Scientist: The target is excinuclease ABC subunit A from Rheinheimera pacifica, possibly a single domain of it: MNKKIMLVALSAALICGTAEARNDVLNLPLDKIIGTDKANQALHNVPVYFAGQSHPAISSNWGEVTTSRKTNAFGKSDEEACQWVLLSALKVLQEAAQQRGYDAVVNIRSNYQNKEFTSATEFQCGAGAIMAGVALKGDLVKF

The starting antibody Fv, numbered sequentially along each chain, is: VH: EVQLQQSGPVLVKPGASVKISCKASGYNITKEDMHWVRQSNGKSLEWIGRIITRYEVMSYKHNFKDKASLTVDKSSSTAYMELHSLTSEDSAVYYCARGDFDYWGQGTTLTVSS VL: QAVVTQESALTTSPGETVTLTCRSSTGAITSSNDVNWVQEKPDHLFTGLIAGTTNRLPGVPARFSGSLIGDKAALTITGAQTEDEAIYFCALGIQGQWVFGGGTKLTVL

Modelled complex:
Amino acid sequence: MNKKIMLVALSAALICGTAEARNDVLNLPLDKIIGTDKANQALHNVPVYFAGQSHPAISSNWGEVTTSRKTNAFGKSDEEACQWVLLSALKVLQEAAQQRGYDAVVNIRSNYQNKEFTSATEFQCGAGAIMAGVALKGDLVKF
Amino acid sequence: EVQLQQSGPVLVKPGASVKISCKASGYNITKEDMHWVRQSNGKSLEWIGRIITRYEVMSYKHNFKDKASLTVDKSSSTAYMELHSLTSEDSAVYYCARGDFDYWGQGTTLTVSS
Amino acid sequence: QAVVTQESALTTSPGETVTLTCRSSTGAITSSNDVNWVQEKPDHLFTGLIAGTTNRLPGVPARFSGSLIGDKAALTITGAQTEDEAIYFCALGIQGQWVFGGGTKLTVL
Repeated sequence: MNKKIMLVALSAALICGTAEARNDVLNLPLDKIIGTDKANQALHNVPVYFAGQSHPAISSNWGEVTTSRKTNAFGKSDEEACQWVLLSALKVLQEAAQQRGYDAVVNIRSNYQNKEFTSATEFQCGAGAIMAGVALKGDLVKF
Repeated sequence: EVQLQQSGPVLVKPGASVKISCKASGYNITKEDMHWVRQSNGKSLEWIGRIITRYEVMSYKHNFKDKASLTVDKSSSTAYMELHSLTSEDSAVYYCARGDFDYWGQGTTLTVSS
Repeated sequence: QAVVTQESALTTSPGETVTLTCRSSTGAITSSNDVNWVQEKPDHLFTGLIAGTTNRLPGVPARFSGSLIGDKAALTITGAQTEDEAIYFCALGIQGQWVFGGGTKLTVL
């Protein structure tokens, strides 16, 4: 991989080699953030359910929505940056549900770089030195 | 007066990506959803997707989920649609349209040719 | 997946009342659906007429009205004018998505 070292020039990297900007795709546990005081303060009071999690019966489904959020990762661990951007993504899904008069967001899956990742216990995050990113999709529903 | 001004016509080769802009004036872009629609063969309209501009939350038609990416720059009052992995079947006129389909951009002609 | 069907063409005369219809392949269009009507004039000039099945958009002449008739949505032009010669599309809202009909070419002679 000699060309990774060399460059080419002119992406965010400088230097004698091409340093590609880091983007590690991580699978991170939901239970280290969802249900914590930090999450409860950051999120609206609109229930969110990842695919495979139990929820009440659905009476109405507005449809599937998606969002992609990024946050500044400078000075943060990958996990901390990823947790904040997850909360940012969940919050805007909650706001979309509220705007339509809906009760919850269900069937949430990661969709980072248009690659779906479905888990009841983990979310997917792209972590780099400067930015972290989370993409989610889910359904806006009434119970 | 509400206006939606789109970027100019584009000619690209198959496999390319293109980003079409839609600049909104005469209203606050965050107050209305923005839809994207294409018209092929000068006749049929296909809804591609919409962005809820205030929250940057998107919905896509099934066949466009991997083709289109919708974004908005609130500070410049501009919505964008990026189209990926273009083929000749993507040749069409592309429109942005405000939430009630009340106001439309002038259209952007995309030609995908080898 | 829904297919939305409209008359391909209709002809009317100035002063006449004409009704364009919009039908869904998946069942009756009801008050729980949203139907929007859009006018296309020459050189790809698109403007909205009706939103939410019945709501005339600001600036649209009062001769345009939207309704439900049986299991279809309808656009009625009461007292058609020569400038109403255009293509009219309906759009059906389904689960946060939209499906356009094929459009009706209205000729006013």

Colleague: All structures and binding effects here are computed estimates, and none has been tested by experiment.

Scientist: What happens with heavy-chain M58R?

Colleague: It is predicted to be severely damaging. In the starting design, this CDR-H2 methionine lies against target T66, and their backbones share a hydrogen bond. With arginine, no reliable binding pose emerges. Arginine could in principle make the same backbone bond, so I suspect its charged side chain suits that spot poorly.

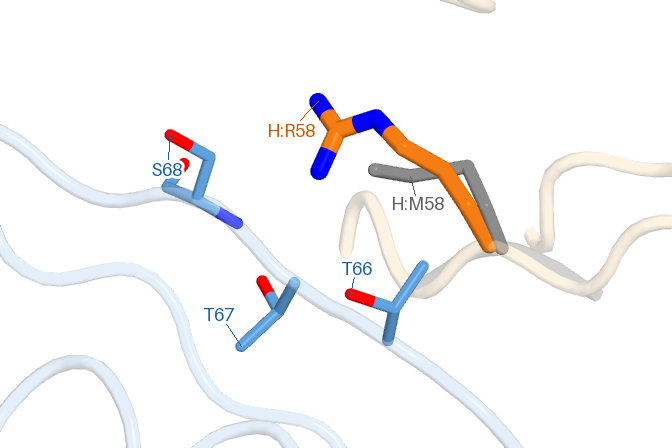
Heavy-chain M58R is overlaid on the earlier design's pose near target T66, T67 and S68, with the old side chain gray, the new one orange and target residues blue. Only one of the repeated predictions is pictured each time, with dashes for its possible hydrogen bonds; only those that persist from model to model count as bonds in the text.

Scientist: And heavy-chain S59F, next door?

Colleague: That mutant is far inferior to the starting design by the score. The serine donates or accepts a hydrogen bond at the backbone of target E64, on a strand. Phenylalanine replaces its small polar side chain with a large ring, and the complex can no longer be modeled with confidence. Crowding, the missing hydroxyl or both could be responsible.

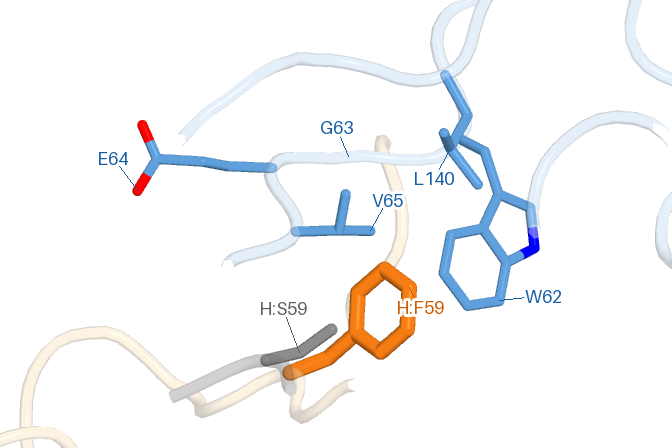
Heavy-chain S59F is shown with target W62, G63, E64, V65 and L140.

Scientist: How does light-chain G93E fare?

Colleague: It is predicted to be advantageous, and becomes the incumbent, the design to beat. The glycine, in CDR-L3, has no consistent contact with the target, while the glutamate just grazes target W62. So light a touch hardly explains the gain. Replacing a flexible glycine might steady the loop, but that is conjecture.

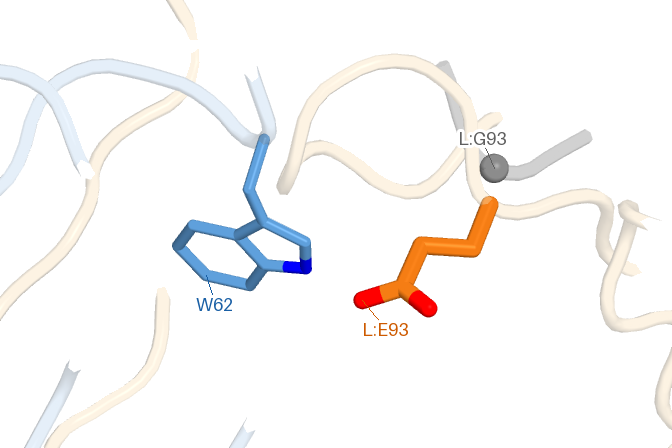
Light-chain G93E is shown beside target W62.

Scientist: What about light-chain G96L, in the same loop?

Colleague: By the score, it is much inferior to the incumbent. This glycine forms a backbone-to-backbone hydrogen bond with target W62, and the leucine mutant has no dependable pose. That bond brings the loop close to the target, so there may be too little room for a bulky, branched side chain.

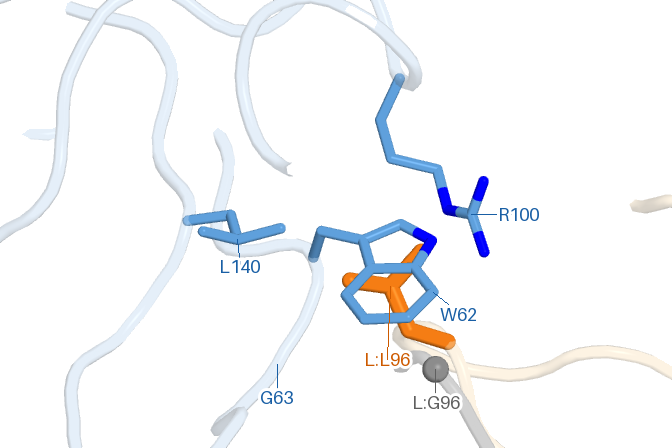
Light-chain G96L is overlaid on the earlier design's pose near target W62, G63, R100 and L140.

Scientist: Suppose we combine heavy-chain I52V+Y55E+E56D.

Colleague: The combination is predicted to be highly damaging. In the incumbent, heavy-chain I52 only brushes target A96, Q99 and R100, while heavy-chain Y55 rests on V92, E95 and Q99 of the same helix. Heavy-chain E56 has a backbone hydrogen bond with target T67 and a salt bridge to R69. The mutant yields no trustworthy pose. Two side chains get shorter, and an aromatic ring gives way to an acid near target E95. Lost packing and charge repulsion are both plausible, but the swaps cannot be judged separately.

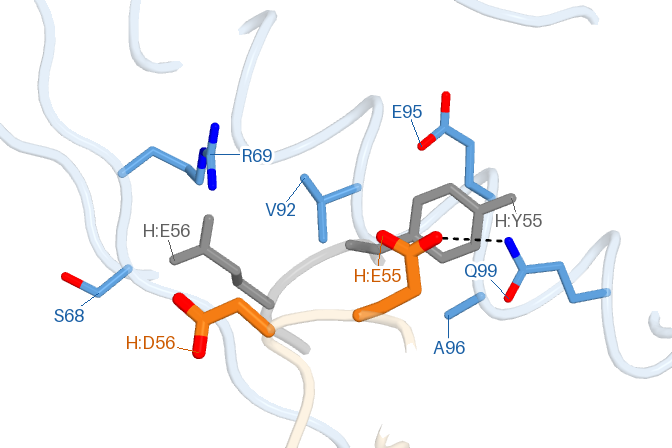
Heavy-chain Y55E+E56D is shown with target S68, R69, V92, E95, A96 and Q99.

Scientist: What does heavy-chain I52M do on its own?

Colleague: This mutant is superior by the score and takes over as the incumbent, keeping light-chain G93E. Where isoleucine makes only glancing contact with the helix, methionine settles against target A96 and R100 and also reaches W62. Its longer, unbranched side chain seems to fill the space between helix and strand better.

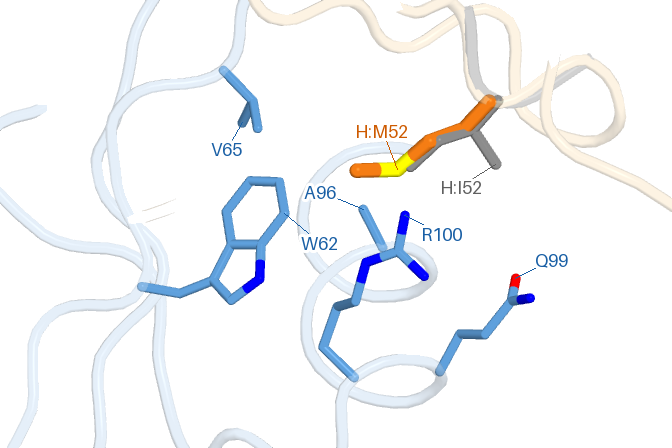
Heavy-chain I52M is shown among target W62, V65, A96, Q99 and R100.

Scientist: And if that methionine becomes threonine, heavy-chain M52T?

Colleague: The swap is predicted to be strongly damaging. Threonine gains a hydrogen bond to target R100 but gives up the packing on W62, A96 and R100. Nearby, heavy-chain V57 also loses contact with target L93. I infer that reach and nonpolar surface are worth more here than a polar bond.

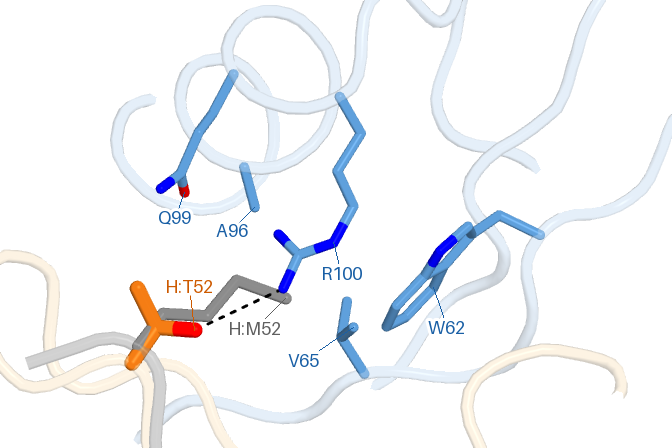
Heavy-chain M52T is shown among target W62, V65, A96, Q99 and R100.

Scientist: Where does heavy-chain D33E+V57I+S59R land?

Colleague: It is inferior to the incumbent by a wide margin in the score. Before the swaps, heavy-chain D33 in CDR-H1 forms a salt bridge with target R100. Heavy-chain V57 nestles among target V65, V92, L93 and A96, and heavy-chain S59 now leans on target W62. Afterward, the model finds no convincing pose. Every swap adds size, so even the conservative ones might overfill a close fit, though no single one can be blamed.

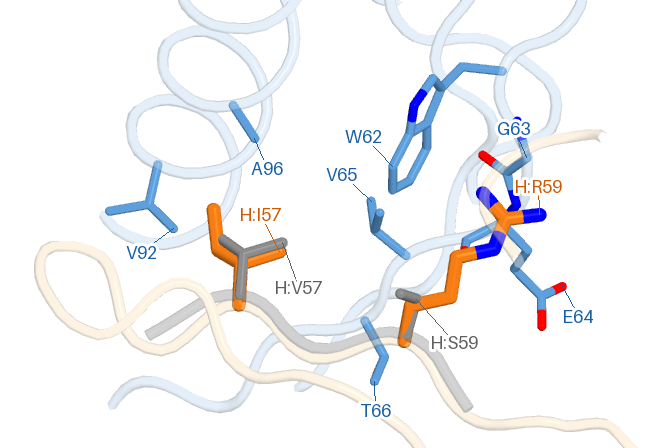
Heavy-chain V57I+S59R is overlaid on the earlier design's pose near target W62, G63, E64, V65, T66, V92 and A96.

Scientist: What is the verdict on heavy-chain R50Y?

Colleague: It is predicted to be very damaging. The arginine, in CDR-H2, lies against target W62 and sits close to the like charge of target R100. Tyrosine removes that apparent repulsion, packs against both residues and hydrogen-bonds to R100. Light-chain E93 even gains a hydrogen bond to target W62. These contacts look favorable and do not explain the result. Perhaps the arginine helps organize the antibody's own loops.

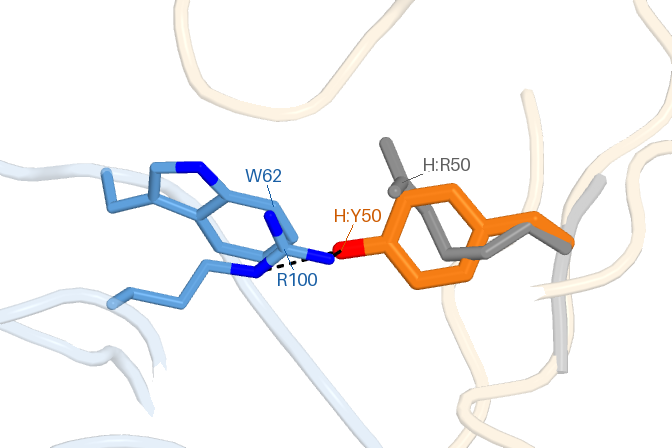
Heavy-chain R50Y is shown with target W62 and R100.

Scientist: How about that swap as part of heavy-chain R50Y+Y55H+M58F?

Colleague: This too is far inferior to the incumbent by the score. Heavy-chain Y50 meets target W62 and R100 as it does alone. The histidine hydrogen-bonds to target E95 and Q99, but keeps the old tyrosine's packing only on E95. The phenylalanine preserves the backbone bond with target T66 and extends its packing to T67.

Elsewhere in the heavy chain, S59 regains its bond to the target E64 backbone, while E56 loses its bond with target T67, V57 its contact with L93, and framework Y60 its contact with T66. Since R50Y does so poorly alone, this mutant says little about the other two swaps.

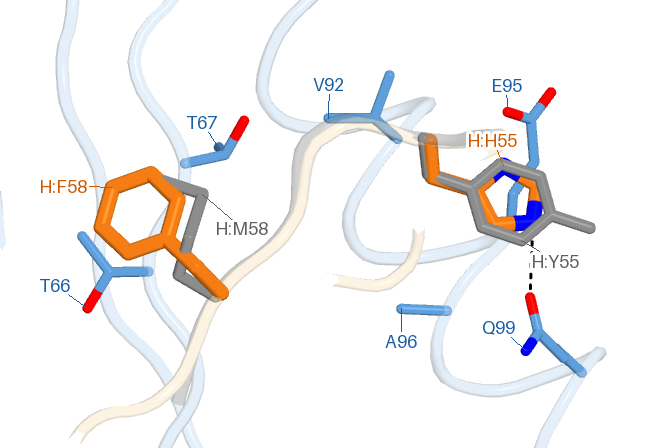
Heavy-chain Y55H+M58F is shown with target T66, T67, V92, E95, A96 and Q99.

Scientist: What comes of heavy-chain E56A+M58N with light-chain G96A?

Colleague: Together they are predicted to be damaging, though less severely. All the backbone hydrogen bonds at these positions survive, to target T67, T66 and W62 respectively. However, heavy-chain A56 cannot form the salt bridge to target R69, and heavy-chain N58 and Y60 no longer pack against target T66. Light-chain A96 adds contact with target W62 and G63. The lost side-chain interactions may account for the decline, but the swaps are not isolated.

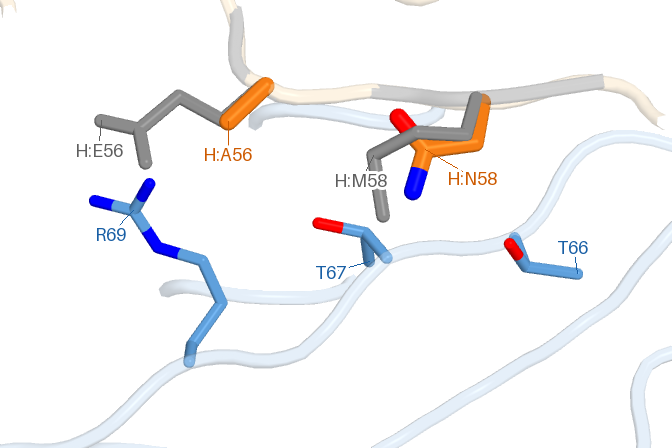
Heavy-chain E56A+M58N is shown with target T66, T67 and R69.

Scientist: And light-chain G96S by itself?

Colleague: It is predicted to be tolerated, about level with the incumbent, which stays. Serine retains the backbone bond with target W62 and adds packing against W62 and G63, to no evident benefit. Taken with the leucine mutant, this suggests room for a small side chain but not a bulky one.

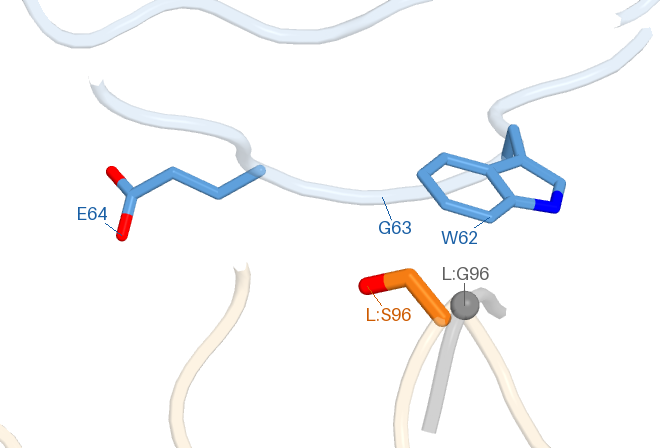
Light-chain G96S is shown with target W62, G63 and E64.

Scientist: What about its neighbor, light-chain Q95N?

Colleague: The score is essentially unchanged, so the swap is not carried forward. Glutamine and asparagine both merely skim target N61, W62 and G63. Shortening an amide side chain that is hardly engaged seems to cost little and add little.

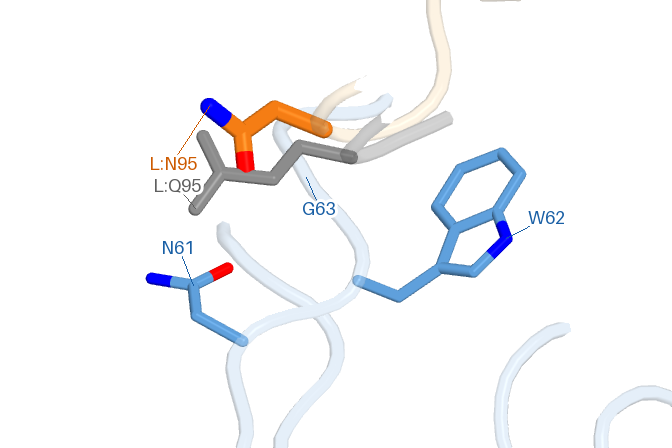
Light-chain Q95N is shown with target N61, W62 and G63.

Scientist: How does heavy-chain E32K with light-chain N33D+Q95R compare?

Colleague: It is superior by the score and becomes the incumbent. Heavy-chain position 32 in CDR-H1 and light-chain position 33 in CDR-L1 have no stable target contact before or after. Light-chain R95, unlike the loosely placed glutamine, packs against target N61 and hydrogen-bonds to both its side chain and its backbone. Arginine's length and hydrogen-bond donors make that a plausible source of the gain, but the other swaps could contribute through charge or loop shape.

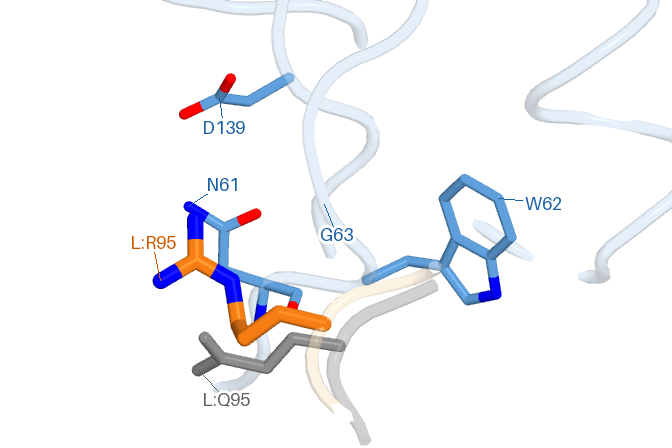
Light-chain Q95R is shown with target N61, W62, G63 and D139.

Scientist: Which design is best overall?

Colleague: That one, carrying heavy-chain E32K+I52M and light-chain N33D+G93E+Q95R. It is far superior to the start by the score, and its interface is modeled with confidence. Its sequence is: VH: EVQLQQSGPVLVKPGASVKISCKASGYNITKKDMHWVRQSNGKSLEWIGRIMTRYEVMSYKHNFKDKASLTVDKSSSTAYMELHSLTSEDSAVYYCARGDFDYWGQGTTLTVSS VL: QAVVTQESALTTSPGETVTLTCRSSTGAITSSDDVNWVQEKPDHLFTGLIAGTTNRLPGVPARFSGSLIGDKAALTITGAQTEDEAIYFCALEIRGQWVFGGGTKLTVL

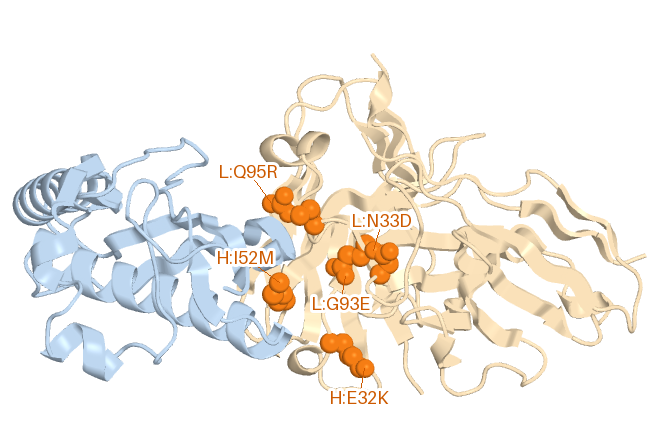
The whole final complex is shown with the target pale blue, the binder pale orange and side chains that differ from the start as orange spheres.

Scientist: So what does this target want from a binder?

Colleague: The predictions favor gripping the target's strand from N61 to T67 together with the helix from V92 to R100. Along the strand, backbone hydrogen bonds join light-chain G96 to target W62, heavy-chain M58 to T66, and heavy-chain E56 to T67. The salt bridge from heavy-chain E56 to target R69 is absent from the final model, so it may be dispensable. Heavy-chain M58 and Y60 cover target T66, and the long, polar light-chain R95 engages target N61.

On the helix side, the favored design has an acid at heavy-chain 33 for target R100, a tyrosine at heavy-chain 55 against E95 and Q99, and a compact valine at heavy-chain 57 among V65, V92 and A96. Heavy-chain 52 does best with a long, flexible, nonpolar side chain spanning target W62 and R100. The predictions also favor keeping heavy-chain R50, despite the like charge nearby, and glutamate over glycine at light-chain 93.

They argue against bulk at light-chain 96 or heavy-chain 59, arginine at heavy-chain 58, and trading the packing at heavy-chain 52 for a hydrogen bond.